Q: What chemical problem does this site on the bacterial DUF971 domain-containing protein pose for a nanobody?

A: It is built largely from strands and loops, where greasy side chains lie beside exposed backbone. A binder has to cover the nonpolar patches while offering hydrogen bonds to the polar groups it buries. Nothing here comes from an assay: structures and binding effects alike are a model's predictions.

Q: Here is the target: MVTLPTGFELAPQARELILTWTDGEVTRHDYTELRRLCPCANCEIERDKVRQSMGLRIISGTRPHPAAPLLLKVEPVGRYALRFEWEDGHSAGIYPFAFLREHRLE

And the starting nanobody, our first working design: EVQLVESGGGLVQPGGSLRLSCAASDYVSSLYFIGWYRQAPGKGREFVAAIYLGGFLLYADSVKGRFTISRDNSKNTVYLQMNSLRAEDTAVYYCAANESFNRLGLYWGQGTQVTVSS

Computed backbone of the complex, before any changes:
């Protein structure tokens, strides 16, 4: 079944993006996860560096995670993806629809 | 708010054709999404076909090649031409629209019954 977005809403108090789709599904997406999983080249490089350091397993203790920036704008890219504009100025991420359907809150 | 009024439903034999119309209160060329859903008895609504802003057409796999969605901007109307109808196409057909990507939800028409029966 071909599924495309029919609309969105930002819920900044909950820090969630809400999407509706042609198949009638409603998906919810946490800002922290969306920002963490940004698929742009720079974010992928940074995640790769972190993964390599964690593979050494020398780190002990936990650090608080800062609150994710607010999601400010959402716009379609062609017929396959969304681009997000974040409060921290980051806007390079292009999130395919299949990726968004896969990375959703329950 | 977008108001939508469907018409053109009826009884047809298998293999027959029918054309549905959806008259809209807003300019159809300016809507982000306008299209058709259907609901058979005891089932949920399912997507049939739509026109997105800019003219992109989308079809459910089950109707591709048999149904054609189109619009007539001068009549502010969207059509669903249904050919090669099958019993499984029997449903209430609803026009649905969203005026802008920046909001949730669809506006819905009242529905029109299509029955495919020998």

Both are numbered sequentially, without an antibody scheme. Round 1 tries F33S/N102E, in CDR1 and CDR3. What happens?

A: Predicted affinity falls sharply. Binder F33 originally rests on target T6, and binder N102 on target F8. The variant has no reliable pose, so its contacts are unknown. Serine would cover far less than a ring, but the two effects cannot be separated here.

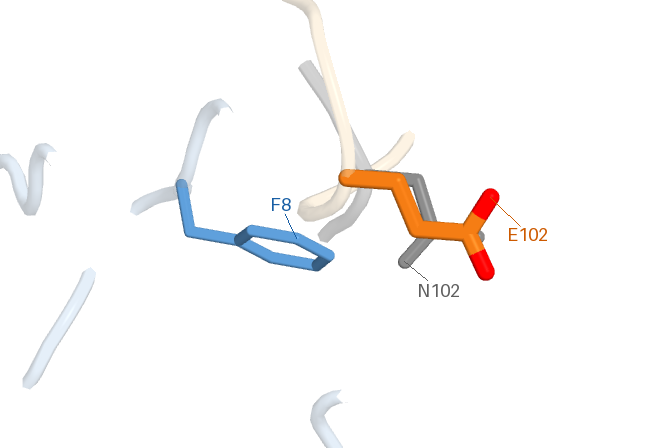
N102E laid onto the earlier pose near target F8, with the old side chain gray, the new one orange and the target blue. The close-ups each come from a single predicted structure, whose polar contacts are dashed; the text follows the consensus of the predictions, so the two can differ.

Q: Round 2 puts aspartates into CDR2 and CDR3: L58D/F101D.

A: This is predicted to bind far more weakly, with no trustworthy pose. Binder L58 covers target V2 and L4, while binder F101 nestles among target P5, G7, F8, V74, P76 and L82. Burying charge in either nonpolar patch is probably costly.

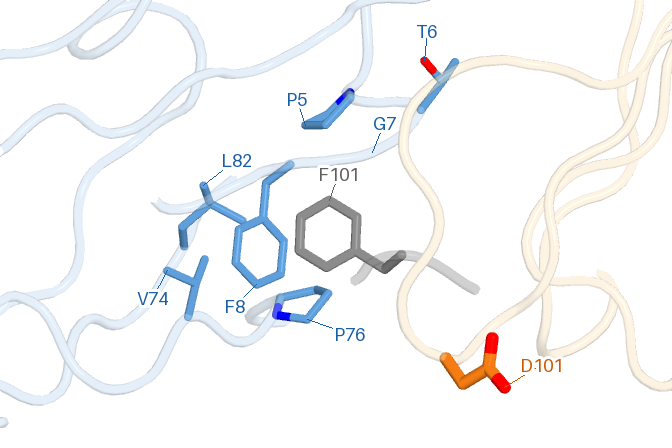
F101D laid onto the earlier pose among target P5, F8, V74, P76 and L82.

Q: What about Y52M alone, in CDR2, for round 3?

A: Predicted affinity drops steeply. The tyrosine lies against target L4 and hydrogen-bonds to the backbone of target P5. Methionine offers neither a flat ring nor a hydroxyl, and the uncertain pose leaves open which matters.

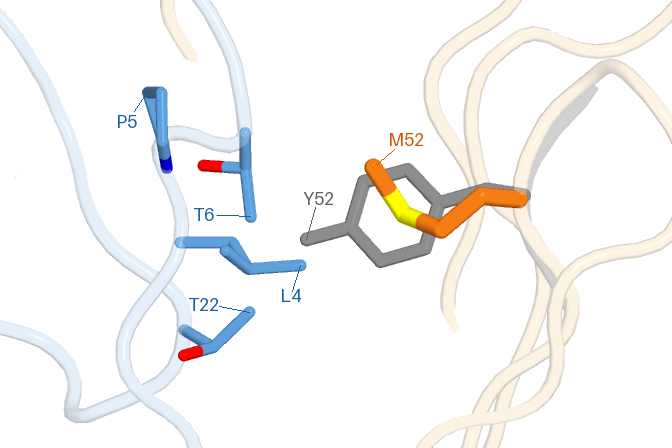
Y52M with target L4, P5, T6 and T22.

Q: And round 4, L58V/F101Y?

A: Much weaker binding is predicted, and the placement is again uncertain. Valine shortens the side chain over target V2 and L4. Tyrosine adds a hydroxyl that may lack room or a partner in the pocket by target F8.

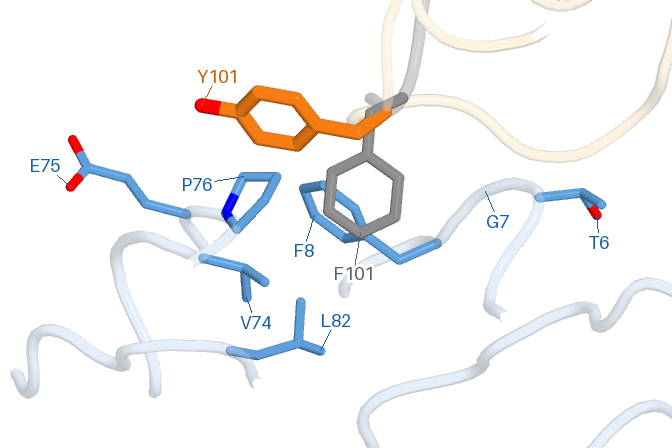
F101Y with target F8, V74, P76 and L82.

Q: Round 5 combines F101M/L106F, both in CDR3.

A: Predicted affinity falls. Binder M101 keeps the backbone hydrogen bond with target F8 and touches target P5, F8 and P76, but no longer G7, V74 or L82. Binder F106 settles on target T6, which leucine only grazes, while framework Y37 stops packing on target T22. Either substitution could be responsible.

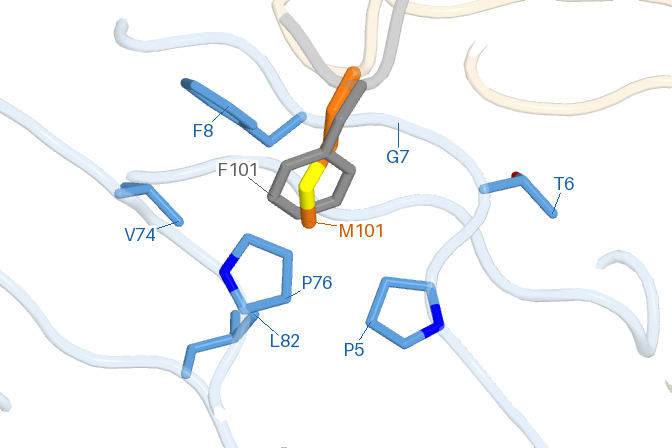
F101M with target P5, F8, V74, P76 and L82.

Q: How does Y59W/F101L fare in round 6?

A: It is predicted to bind much more weakly, without a dependable pose. Binder Y59, in CDR2, only brushes target V2. Tryptophan adds bulk there, and branched leucine may fit the pocket by target F8 poorly despite being nonpolar.

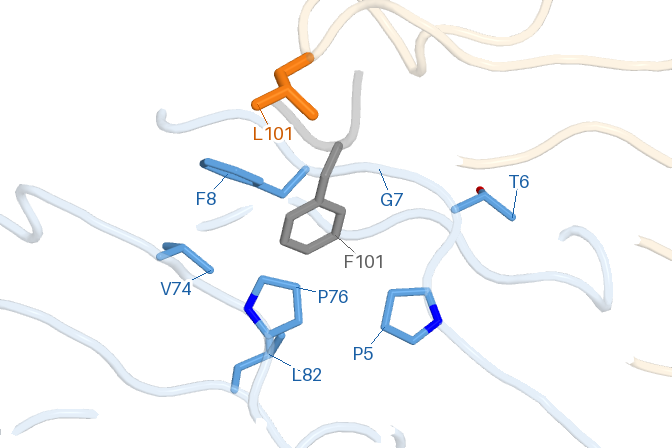
F101L laid onto the earlier pose among target P5, F8, P76 and L82.

Q: Round 7 tries L58V/F101M.

A: Predicted affinity rises, and this becomes the working design. Binder V58 still covers target V2 and L4. Binder M101 touches target P5, F8 and P76 and keeps the backbone bond to F8. That is less contact than phenylalanine makes, so contacts alone do not explain the gain. Round 4 differs only in having tyrosine at 101, which suggests that flexible, nonpolar methionine suits the pocket better than tyrosine does.

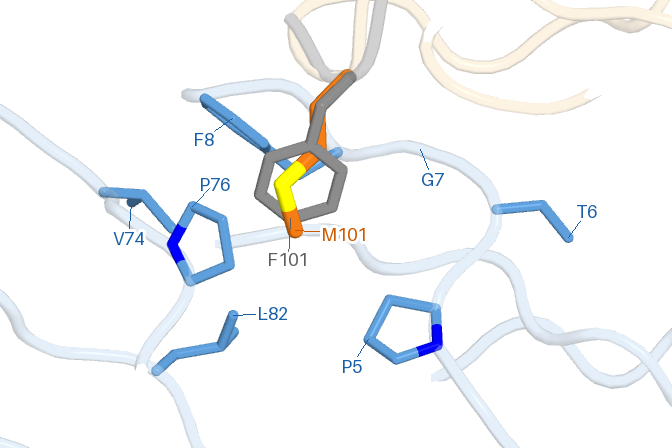
F101M with target P5, G7, F8, P76 and L82.

Q: From there, what does F33K/F56H do in round 8?

A: It brings a large fall in predicted affinity and no reliable pose. Binder F33 sits on target T6, and binder F56, in CDR2, on target L4 and R79. Both replacements are more polar, so they may seal these surfaces less well.

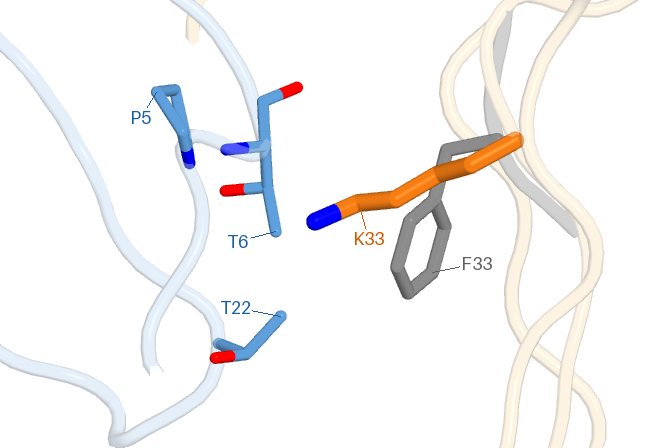
F33K laid onto the earlier pose near target P5, T6 and T22.

Q: Round 9 is F33V/Y59D.

A: The pair is predicted to bind more weakly. Binder V33 hardly reaches target T6, and binder D59 stays as marginal to target V2 as tyrosine is. Binder M101 picks up target G7. The lost ring at 33 is a plausible cause, though the new charge could contribute.

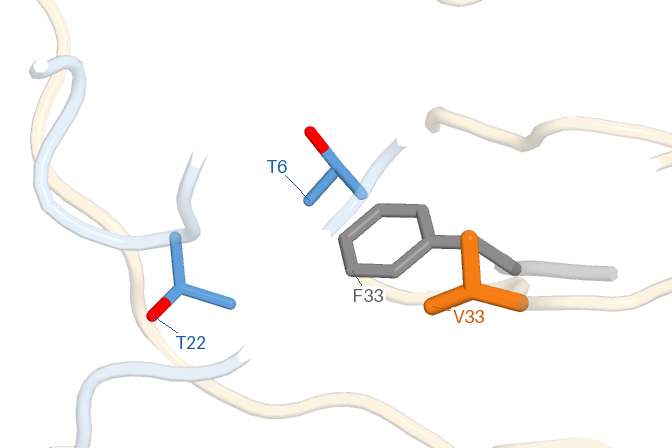
F33V with target T6 and T22.

Q: And L106S by itself in round 10?

A: Predicted affinity falls a long way, and the pose becomes uncertain. The leucine only skims target T6, so that contact hardly explains it. Perhaps its bulk supports the shape of CDR3.

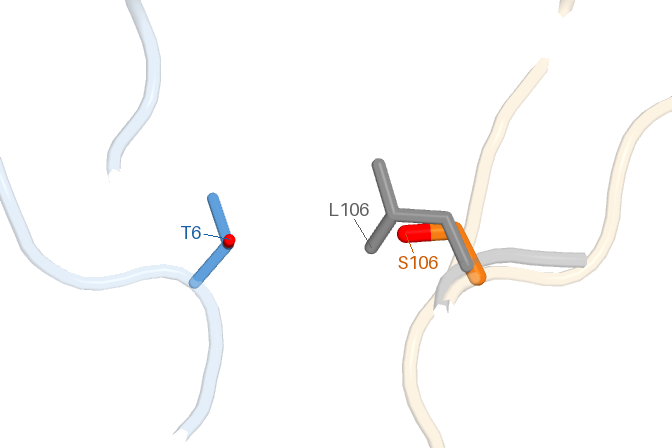
L106S laid onto the earlier pose beside target T6.

Q: Round 11 tries Y32R/Y59F, in CDR1 and CDR2.

A: Predicted affinity is about unchanged, so the working design stays. Binder Y32 hydrogen-bonds to the backbone of target P5 and packs on target T6; arginine trades these for a salt bridge with target E75. Binder F59 remains peripheral to target V2. Binder F33, Y52 and L53 gain target T22, R79 and P76 respectively, while binder F56 leaves target L4. Gains and losses appear to cancel.

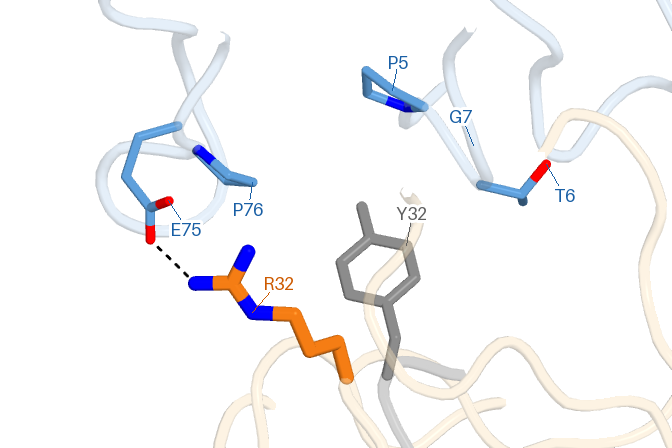
Y32R with target P5, T6, E75 and P76.

Q: What of Y32S/Y52R in round 12?

A: Binding is predicted to be far weaker, with no settled pose. Both tyrosines that bond to the backbone of target P5 are gone, along with their rings over target T6 and L4. The new arginine might also be repelled by target R79.

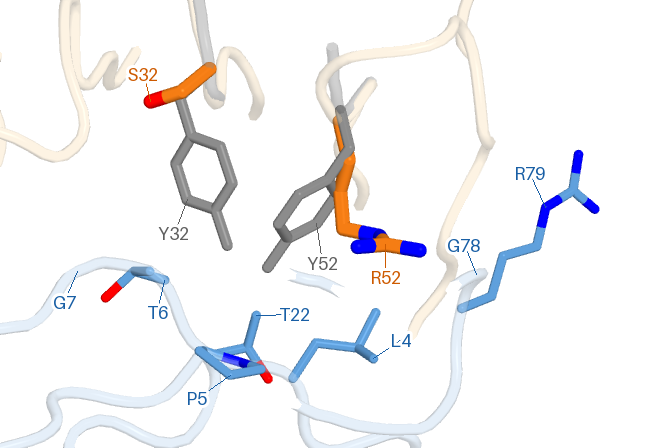
Y32S/Y52R laid onto the earlier pose near target L4, P5, T6 and R79.

Q: Round 13 is Y52P alone.

A: A steep fall in predicted affinity follows. Proline still touches target L4 but lacks the hydrogen bond to target P5. Binder F56 loses target L4 and binder M101 loses target P5, although binder F33 gains target T22. Proline fills less space and may distort CDR2.

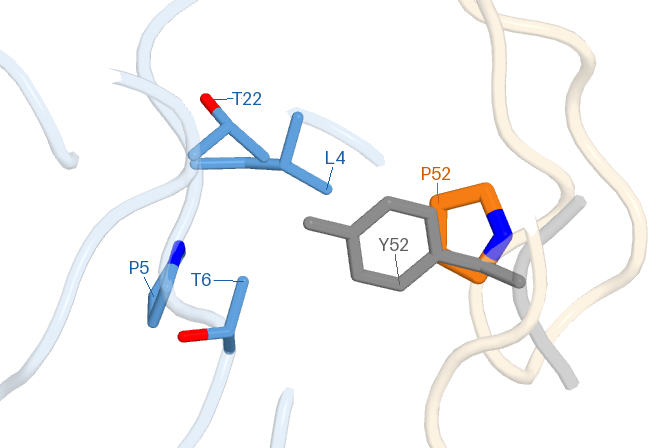
Y52P with target L4, P5, T6 and T22.

Q: How about Y32H/N98D, in CDR1 and CDR3, for round 14?

A: It is predicted to bind much more weakly and cannot be placed reliably. Binder N98 hydrogen-bonds to the backbone of target T6, and aspartate could not take over if that means donating. Histidine may also fall short of target P5, which the tyrosine reaches.

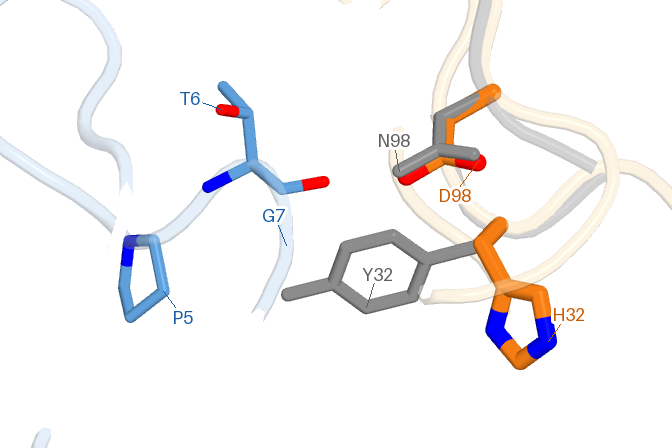
Y32H/N98D laid onto the earlier pose near target P5, T6 and G7.

Q: Round 15 changes CDR3 with N102E/L104V.

A: This is predicted to bind more tightly and becomes the working design. Binder E102 packs on target F8, as asparagine does. Binder V104 keeps target F8, E9 and T20 but gives up I18, and binder M101 loses target P5. These contacts do not explain the gain, though valine's preference for extended backbone might suit pairing with the target strand. Since N102E is accommodated here, F33S looks the likelier problem in round 1.

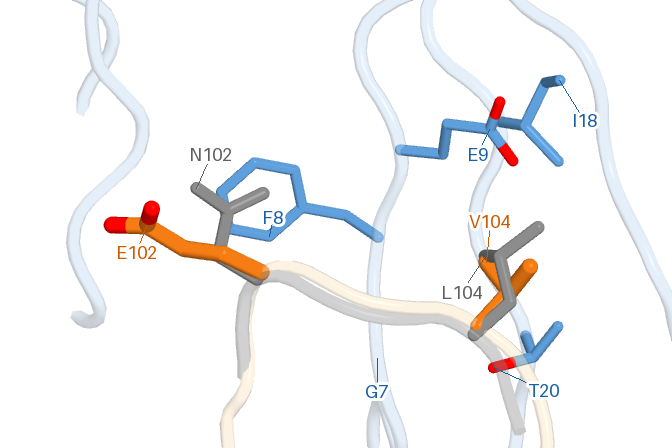
N102E/L104V with target F8, E9, I18 and T20.

Q: Round 16 tries Y52F/R103L.

A: Predicted affinity falls sharply, leaving no credible pose. Phenylalanine keeps the ring over target L4 but removes the hydroxyl. Binder R103, in CDR3, bonds to target F8 through its backbone, which leucine could do in principle. Neither substitution is isolated.

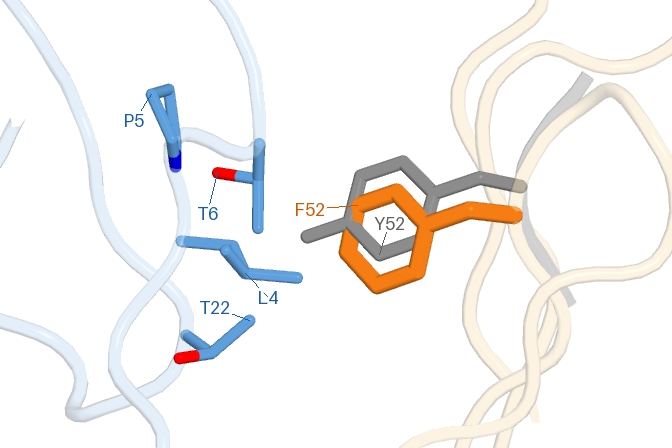
Y52F with target L4, P5, T6 and T22.

Q: What does G55E, in CDR2, do in round 17?

A: Predicted affinity rises, and the substitution joins the working design. Neither glycine nor glutamate touches the target steadily. Binder Y32, F33 and Y52 gain packing on target P5, T22 and R79 respectively, while binder F56 leaves target L4. The effect seems indirect, perhaps a reshaped loop. Binder Y52 also loses its hydrogen bond to target P5, so that bond alone is unlikely to account for the tyrosine's value.

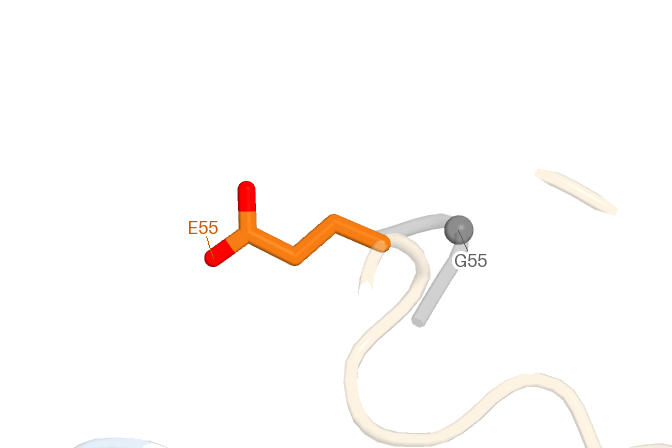
G55E, with no target residue close enough to be drawn.

Q: And F56L/L106V in round 18?

A: Far weaker binding is predicted, with an uncertain pose. Binder F56 now lies on target G78 and R79, and binder L106 on target T6. Both replacements are nonpolar but smaller, so they may leave gaps, and leucine cannot stack on arginine as a ring can.

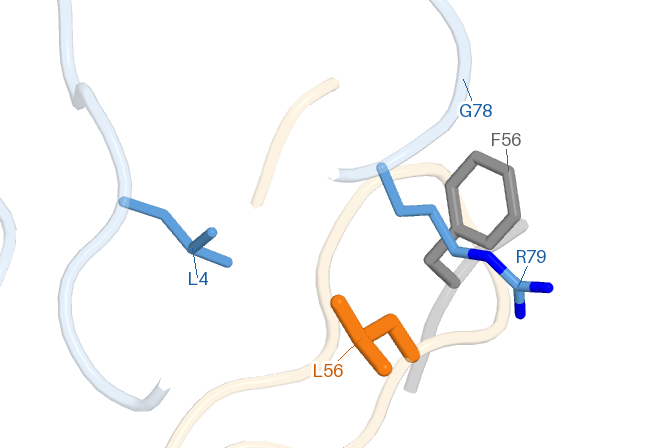
F56L with target L4, G78 and R79.

Q: Which design comes out best overall?

A: The one from round 17, carrying G55E/L58V/F101M/N102E/L104V. It is predicted to bind far more tightly than the start, with a confidently modelled interface.

Its sequence is: EVQLVESGGGLVQPGGSLRLSCAASDYVSSLYFIGWYRQAPGKGREFVAAIYLGEFLVYADSVKGRFTISRDNSKNTVYLQMNSLRAEDTAVYYCAANESMERVGLYWGQGTQVTVSS

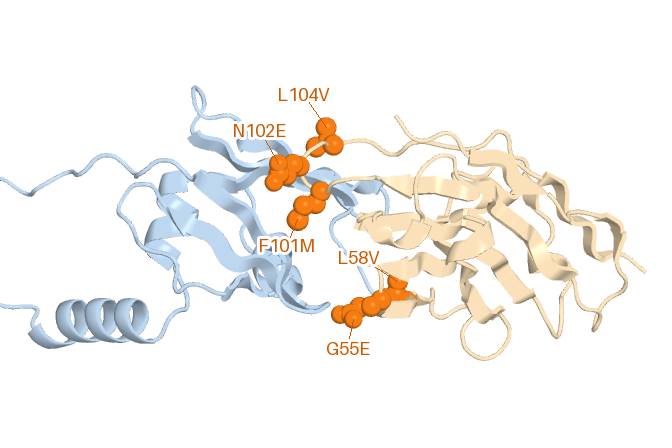
The final complex, with the target pale blue, the binder pale orange and side chains that differ from the start as orange spheres.

Q: So what does this target want from a binder?

A: The predictions favor nonpolar cover anchored by hydrogen bonds to the target's backbone. Binder M101 pairs with the backbone of target F8 and packs against target F8, P76 and L82, with binder E102 and V104 alongside. Binder Y32, N98 and Y37 bond to the backbone at target P5, T6 and T22 respectively.

Around these anchors, the predictions favor rings: binder F33 on target T6 and T22, binder Y52 on target L4, R79 and F97, and binder F56 on target G78 and R79. Valine suffices at binder 58 to cover target V2 and L4, leucine suits binder 106, and glutamate at binder 55 appears to help indirectly.

The clearest things to avoid are methionine or proline at binder 52, serine at 106 and tyrosine at 101. Paired substitutions also caution, less directly, against losing the rings at binder 33 and 56 or burying charge in the nonpolar patches.